A binder to this site on cystatin C, here from a percomorph fish, faces a problem of mixed chemistry. A helix displays greasy side chains among amides and positive charges, and a nearby loop is rich in glutamate. Covering such a surface strips water from polar groups, a cost that packing and new hydrogen bonds have to repay.

The target sequence is: RGGFQDADPNDERVKNALNFAVVQHNRASNDMYLSQVAQVVKVQTQVVSGIKYVITANMARSVCRKSEARELCEIPEHPYQCTFTVWSRPWLNQVQLLKETCPPTNNV

The starting nanobody, and first running best, is: QVQLQESGGGLVQPGGSLRLSCAASGFIFSSYSMRWYRQAPGEEREFVAFINSIGDYTNYADSVKGRFTISRDNGKNTLYLQMNSLKPEDTAVYFCVATNVFGERSWGQGTQVTVSS

Backbone model:
């Protein structure tokens, strides 16, 4: 990938971008249960007009319903890997999920 | 970089109302669930209310159900707590709280609410 740099998963801007992507992921899902990040696998960023974040994370369906007031829920060991591309221009208060790719296999 | 600023606290008589606001910056507010907590002197912080990121689900502590309403305006990056039928037991410092996907909490500085006859 031209112009992408590896980035620290613990960077606050990365966490913010991932949080946005996970919210969009859960909104698009028909599942009544909340999917959560089990592990961040890789983060890359590219400086454009703003920043593009390409975040690969292991996701897992939790035991909590989307309507519950829990912060984190227990996650069974059935992760599925997704890659999110988020574009942020903070000075415009703009953020978009440009692409979401999850494995097509068993689709858990 | 997460910044949360509460306002709207003050002194109010029992049975009165207040509306608290929490201005958020430094993160994508519309993608975070938000909570209100409160802390009375000498007590632990107590959960008050929860609202999910889009605002279509809420939950309340039993002690405030039917009296308090949490809401948000994602266009203004602001969280609200409408407090009606206030009681002396509601006297506390009220904090807004943002929680990331790793369970890490960012707390505001708090706003004092005092309910006194």

Numbering is sequential along each chain and follows no antibody scheme. All mutations are in the nanobody's binding loops, CDR1, CDR2 and CDR3. The structures and binding effects are computed, not measured, and may be mistaken.

## Mutant 1: positions 31 and 35

With p.Ser31Leu and p.Arg35Gly in CDR1, the nanobody is predicted to bind more weakly than the starting design. One mutation adds nonpolar bulk, and the other removes a long, positively charged side chain. Neither design can be placed reliably on the target, so contacts offer no explanation. The starting design remains the running best.

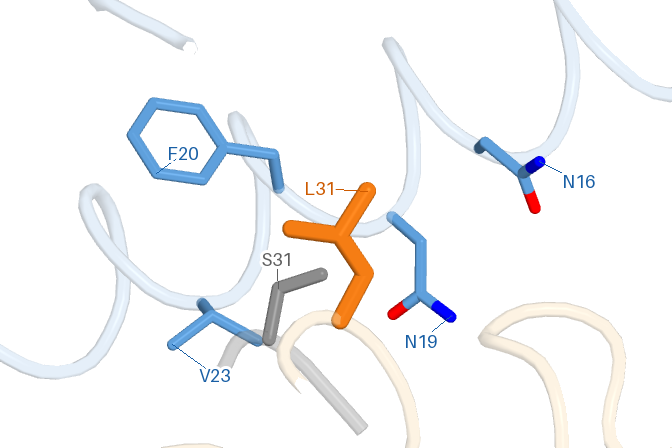
The mutation p.Ser31Leu, with the old side chain gray and the new one orange, near target Asn16, Asn19, Phe20 and Val23 in blue. Only one of the repeated predictions is pictured each time, with dashes for its possible hydrogen bonds; a bond that most other predictions lack is treated as absent in the text.

## Mutant 2: positions 31 and 33

The CDR1 pair p.Ser31Ala and p.Ser33Asn gives a mutant predicted to bind far more tightly. A well-defined complex now appears. Ala31 rests against target Phe20 and hydrogen bonds through its backbone to target Asn19, while Asn33 hydrogen bonds to target Glu71.

CDR1 thus spans helix and loop. A methyl group plausibly suits an aromatic neighbour better than a hydroxyl does, and an amide reaches farther than serine, though either mutation could supply most of the gain. Both are carried forward.

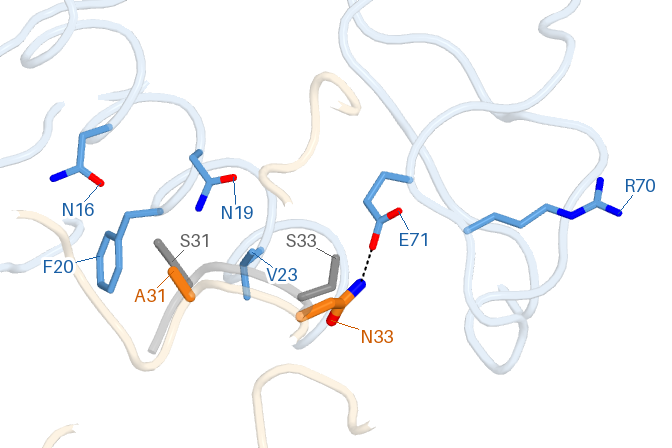
The mutations p.Ser31Ala and p.Ser33Asn with target Asn19, Phe20 and Glu71.

## Mutant 3: positions 31, 99 and 102

A mutant combining p.Ala31Glu, p.Thr99Lys and p.Phe102Ile is predicted to bind far more weakly and is dropped. In the running best, Ala31 meets target Phe20, while in CDR3 Thr99 lies against target Glu71 and Phe102 against target Lys15, Leu18 and Val37. The mutant has no dependable placement. Burying a carboxylate beside a phenyl ring may be costly, and any attraction between the new lysine and target Glu71 fails to rescue the set.

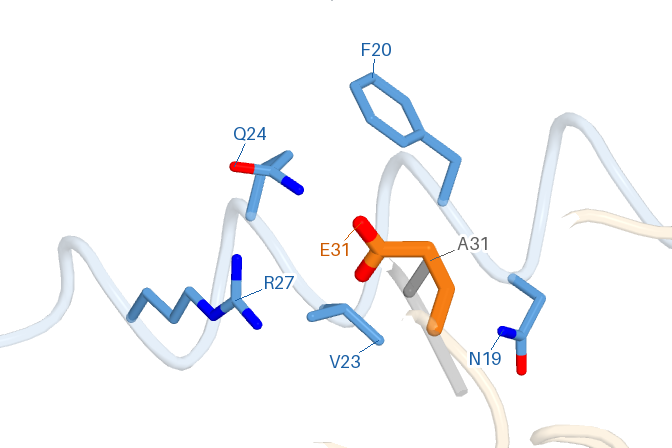
The site of p.Ala31Glu beside target Asn19, Phe20 and Val23.

## Mutant 4: positions 32, 52 and 54

Next come p.Tyr32Phe, p.Asn52Asp and p.Ile54Leu, and the result is predicted to bind more tightly. Tyr32 hydrogen bonds to target Asn16 and leans on target Asn19, whereas Phe32, lacking the hydroxyl, only grazes the latter. In CDR2, neither residue at 52 makes a lasting target contact, and Leu54 meets target Arg27 as isoleucine does. These contacts do not explain the gain. All three mutations enter the running best.

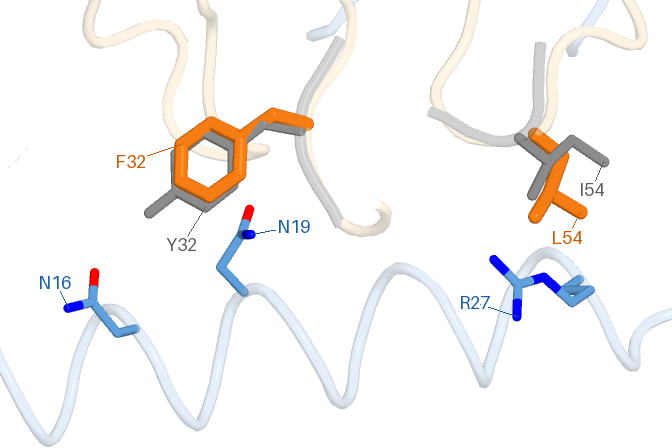
The mutations p.Tyr32Phe and p.Ile54Leu with target Asn16, Asn19 and Arg27.

## Mutant 5: positions 54, 99 and 104

Carrying p.Leu54Val, p.Thr99Ser and p.Glu104Ser, this mutant is predicted to bind much more weakly. Each mutation shortens a contacting side chain: Leu54 touches target Arg27, Thr99 touches target Glu71, and Glu104 in CDR3 forms a salt bridge with target Lys15. Losing reach and a complementary charge together may be why no clear complex emerges. The running best stands.

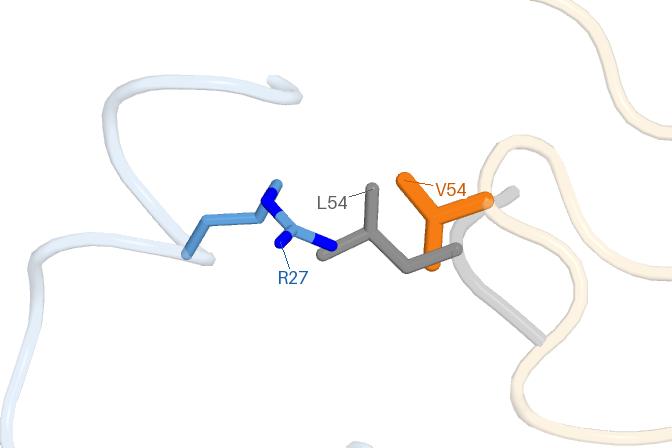
The site of p.Leu54Val beside target Arg27.

## Mutant 6: positions 28 and 32

After p.Ile28Met and p.Phe32Leu in CDR1, the nanobody is predicted to bind far more weakly. Its position on the target becomes uncertain. In the running best, Ile28 covers a nonpolar patch formed by target Phe20 and Val95, which flexible methionine may fit less well. Phe32 hardly reaches the target, but its ring could support the shape of CDR1. Neither mutation is kept.

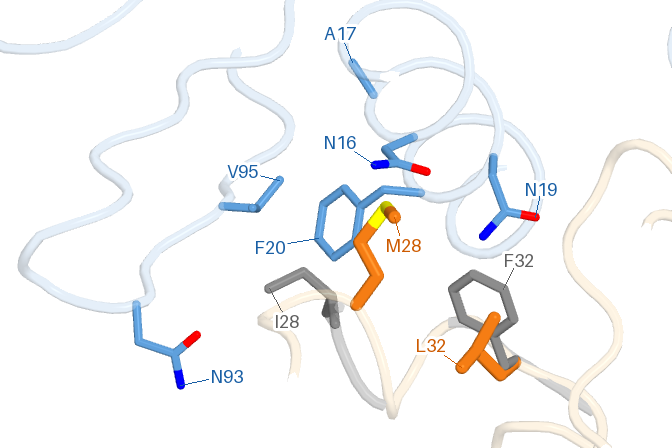
The mutations p.Ile28Met and p.Phe32Leu, overlaid on the earlier pose, with target Asn19, Phe20 and Val95.

## Mutant 7: positions 28, 57 and 103

The set p.Ile28Leu, p.Tyr57Ile and p.Gly103Ser yields a mutant predicted to bind far more weakly, so it is discarded. No reliable complex is available, leaving the old contacts as the only guide. Leucine shifts the branch point of the side chain on target Phe20 and Val95, and isoleucine replaces the CDR2 ring on target Ser67. Gly103 merely brushes target Glu71 and Leu72, but may allow a CDR3 backbone shape that serine resists.

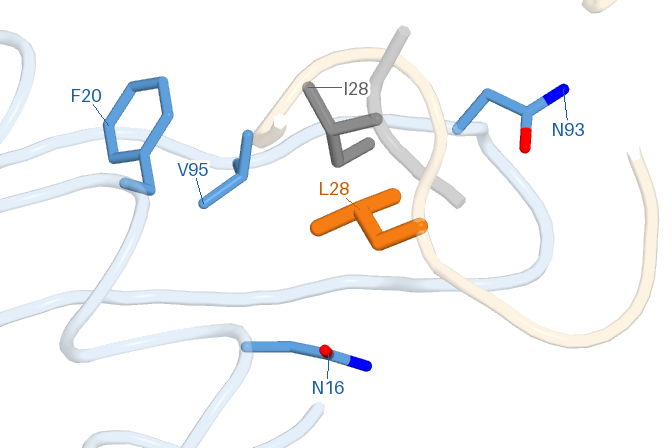
The site of p.Ile28Leu beside target Phe20 and Val95.

## Mutant 8: positions 32 and 102

With p.Phe32Leu and p.Phe102Tyr, the design is predicted to bind much more weakly, and the running best is unchanged. The mutant finds no settled orientation. Tyrosine adds a hydroxyl to the ring that lies on target Lys15, Leu18 and Val37, where it might lose water without gaining a partner. Leu32 also appears in mutant 6, however, so tyrosine cannot be singled out.

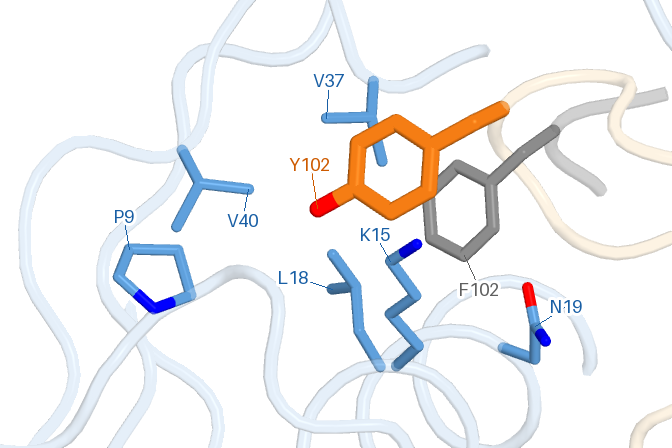
The site of p.Phe102Tyr among target Lys15, Leu18 and Val37.

## Mutant 9: positions 54 and 59

Two CDR2 mutations, p.Leu54Phe and p.Asn59His, produce a nanobody predicted to bind more tightly. Where Leu54 reaches only target Arg27, Phe54 also covers target Val23, one helical turn away. His59 sits against target Ala69, which Asn59 only skims.

Flat rings can lie along both hydrocarbon groups and arginine side chains, so broader packing is a reasonable explanation, although the two contributions are not separated. This mutant becomes the running best.

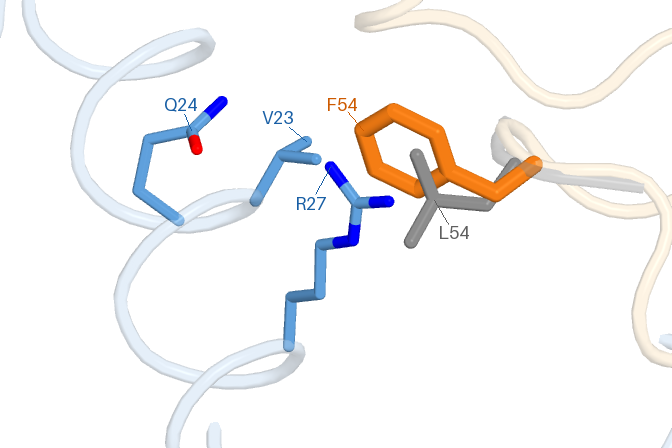
The site of p.Leu54Phe beside target Val23, Gln24 and Arg27.

## Mutant 10: positions 31 and 101

The mutant bearing p.Ala31Trp and p.Val101Phe is predicted to bind far more weakly and is set aside. In the running best, Ala31 and CDR3's Val101 both hydrogen bond through their backbones to target Asn19, and Val101 also nestles against that residue and target Val22. With the backbone so close to the helix, large rings probably lack room, which would account for the loss of a defined complex.

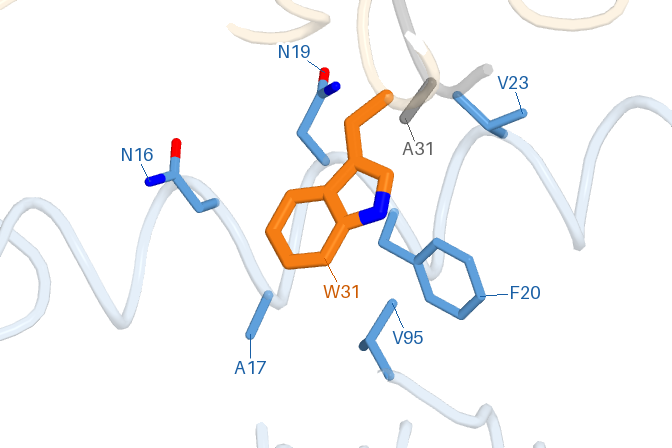
The site of p.Ala31Trp beside target Asn19, Phe20 and Val23.

## Mutant 11: positions 53 and 57

Given p.Ser53Met and p.Tyr57Asn in CDR2, the nanobody is predicted to bind much more weakly. It can no longer be placed with confidence. Ser53 just reaches target Val23 in the running best, and Tyr57 lies across target Lys66 and Ser67. Methionine may crowd the helix, while asparagine offers the loop less surface than a ring does. Both mutations are dropped.

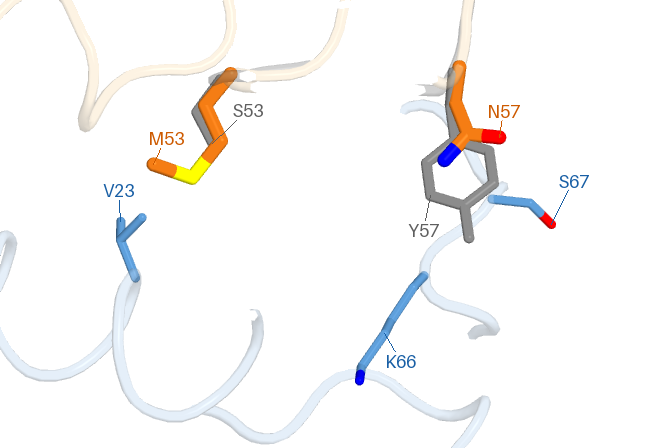
The mutations p.Ser53Met and p.Tyr57Asn, overlaid on the earlier pose, with target Val23, Lys66 and Ser67.

## Mutant 12: positions 50, 57 and 102

Together, p.Phe50Tyr, p.Tyr57Val and p.Phe102Val make a mutant predicted to bind far more weakly. Its binding geometry is unresolved. The CDR2 ring that contacts target Ala69 gains a hydroxyl, and two other rings shrink to valine. Valine is probably too short to span target Lys66 and Ser67 from position 57, or target Lys15, Leu18 and Val37 from position 102. The running best holds.

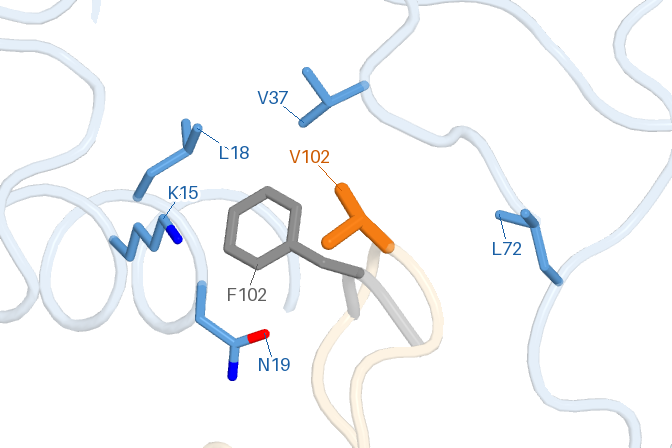
The site of p.Phe102Val among target Lys15, Leu18 and Val37.

## Mutant 13: positions 30 and 32

When CDR1 receives p.Ser30Ile and p.Phe32Ala, the design is predicted to bind more weakly. Ile30 trades serine's glancing contact with target Val23 for packing against target Phe20, while Ala32 loses the light touch on target Asn19. That looks like a favorable exchange, so the cost may lie in removing a ring that braces CDR1. Neither mutation is retained.

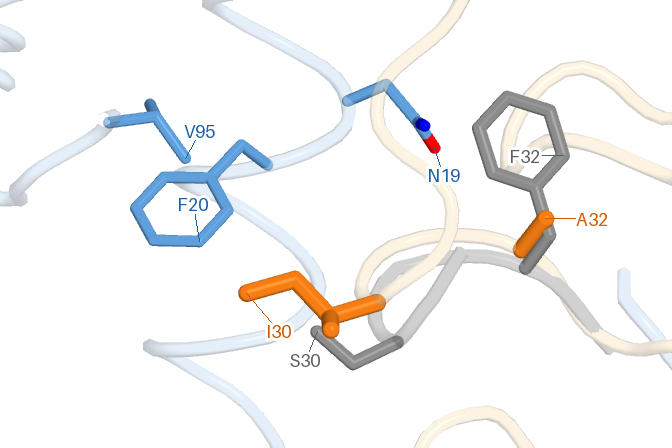
The mutations p.Ser30Ile and p.Phe32Ala with target Asn19, Phe20 and Val95.

## Mutant 14: positions 99 and 102

The CDR3 mutations p.Thr99Arg and p.Phe102Lys leave the nanobody predicted to bind far more weakly, and they are discarded. No clear complex remains. Arginine might seem a natural partner for target Glu71, but it needs much more space than the threonine lying there. Lysine, meanwhile, puts a charge where a ring covers target Leu18 and Val37, probably a poor match.

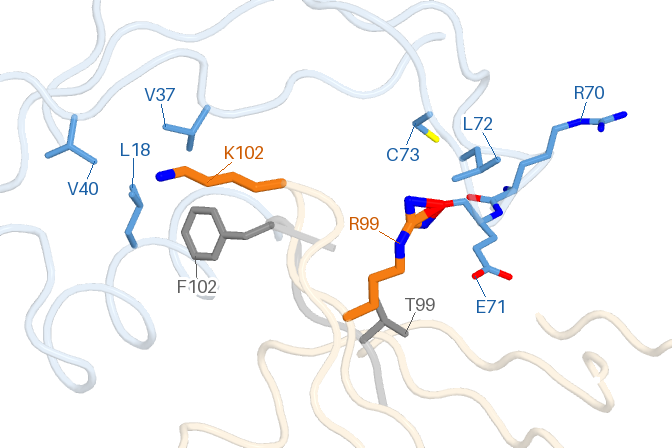
The mutations p.Thr99Arg and p.Phe102Lys with target Leu18, Val37 and Glu71.

## Mutant 15: positions 31 and 33

This mutant carries p.Ala31Thr and p.Asn33Ser and is predicted to bind much more weakly. Thr31 keeps alanine's contacts, adding another hydrogen bond to target Asn19 and packing against target Val23. Ser33, however, scarcely reaches target Glu71, losing asparagine's hydrogen bond and packing. That loss may outweigh the additions, or threonine may itself strain the fit. The running best is unchanged.

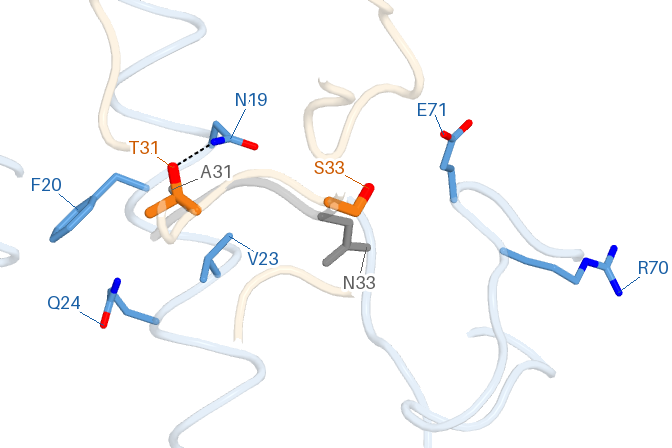
The mutations p.Ala31Thr and p.Asn33Ser with target Asn19, Phe20, Val23 and Glu71.

## Mutant 16: positions 32 and 50

Pairing p.Phe32Leu with p.Phe50Glu gives a design predicted to bind more weakly, which is not kept. Leu32 grazes target Asn19 much as phenylalanine does. Glu50 replaces the ring's packing on target Ala69 with faint contacts to that residue and target Glu68. His59 also loses its hold on target Ala69, although Asn33 gains a hydrogen bond to that residue's backbone. Reduced packing and repulsion from the acidic loop are both plausible costs.

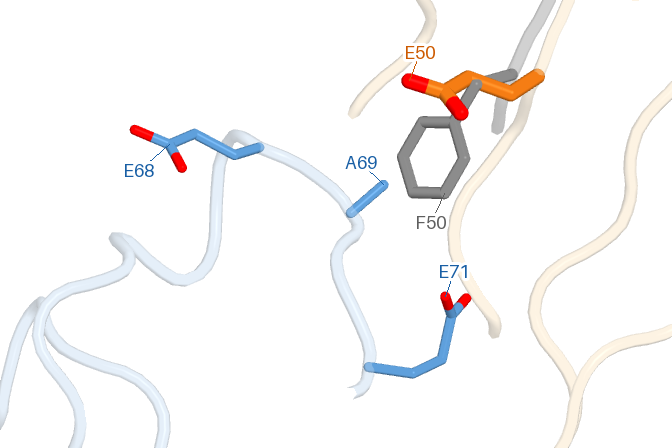
The site of p.Phe50Glu beside target Glu68, Ala69 and Glu71.

## Mutant 17: positions 31, 33 and 54

With p.Ala31Thr, p.Asn33Ser and p.Phe54Ile, the nanobody is predicted to bind far more weakly. Thr31 touches target Phe20 and Val23 but loses the backbone bond to target Asn19, and Ile54 retains only a slight contact with target Arg27. New hydrogen bonds to that arginine, from Ser53 and the backbone of Ser30, evidently do not compensate.

Here Ser33 does hydrogen bond to target Glu71, so losing that bond cannot explain both this result and mutant 15. The running best stands.

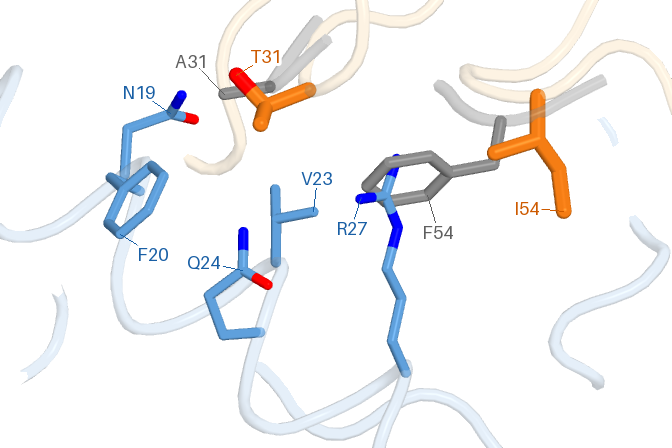
The mutations p.Ala31Thr and p.Phe54Ile with target Asn19, Phe20, Val23 and Arg27.

## Mutant 18: positions 35 and 57

A mutant with p.Arg35Phe and p.Tyr57Val is predicted to bind much more weakly and is dropped. Arg35 forms a salt bridge with target Glu71 and a hydrogen bond to the backbone of target Ala69. Phenylalanine can make neither, and only brushes the glutamate. Val57 keeps target Ser67 but loses target Lys66, and Ile28 comes away from target Phe20. A loosened grip on the loop likely accounts for much of the decline.

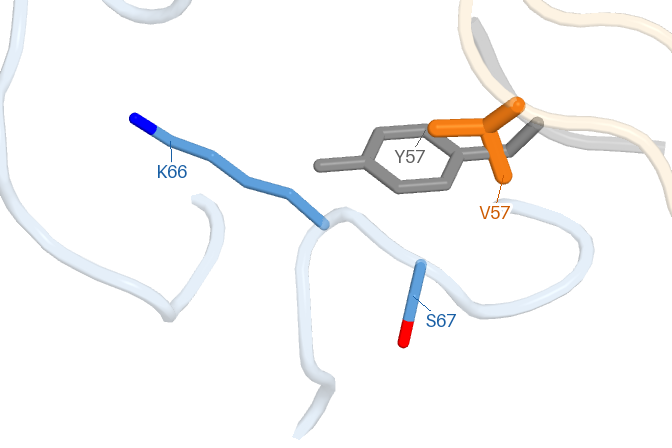
The site of p.Tyr57Val beside target Lys66 and Ser67.

## Mutant 19: positions 32 and 102

Following p.Phe32Thr and p.Phe102Arg, the design is predicted to bind far more weakly. It has no trustworthy placement. Threonine removes the ring beside target Asn19, and arginine brings a strongly hydrated charge to the spot bordered by target Leu18, Val37 and Lys15. Both the greasy surface and the like charge could disfavor it. Neither mutation is carried forward.

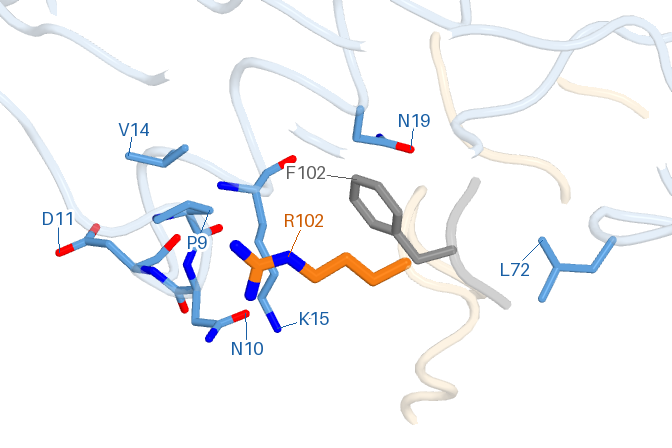
The mutation p.Phe102Arg, overlaid on the earlier pose, with target Asp11, Val14, Lys15 and Asn19.

## The best design and what the target wants

Mutant 9 is the best overall and is predicted to bind far more tightly than the starting nanobody, through a confidently modelled interface. It carries p.Ser31Ala, p.Tyr32Phe, p.Ser33Asn, p.Asn52Asp, p.Ile54Phe and p.Asn59His.

Its sequence is: QVQLQESGGGLVQPGGSLRLSCAASGFIFSAFNMRWYRQAPGEEREFVAFIDSFGDYTHYADSVKGRFTISRDNGKNTLYLQMNSLKPEDTAVYFCVATNVFGERSWGQGTQVTVSS

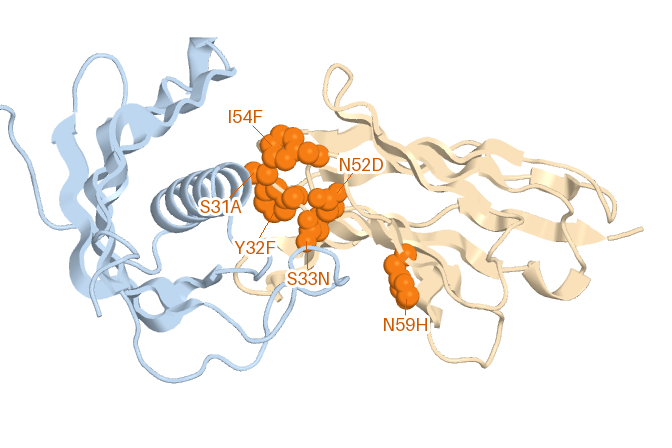
The whole final complex, with the target pale blue, the nanobody pale orange and side chains that differ from the start as orange spheres.

Because every mutant changes several residues, preferences at single positions are inferences. Along the target's helix and neighbouring strands, the predictions favor nonpolar side chains of matched size: Ile28 on target Phe20 and Val95, Phe54 on target Val23 and Arg27, and Phe102 on target Lys15, Leu18 and Val37. Compact Ala31 and Val101 appear to let the nanobody's backbone reach target Asn19, while acidic Glu104 pairs with target Lys15.

At the target's loop, they favor a hydrogen-bonding Asn33, a positive Arg35 and a small Thr99 around target Glu71. Rings complete this side, with Phe50 and His59 on target Ala69 and Tyr57 on target Lys66 and Ser67.

The predictions argue against extra bulk at 31 and 101, long positive side chains at 99, an acid at 50, and any of the tested replacements for Phe102. They also favor keeping rings at 54, 57 and even 32, which makes little direct contact with the target.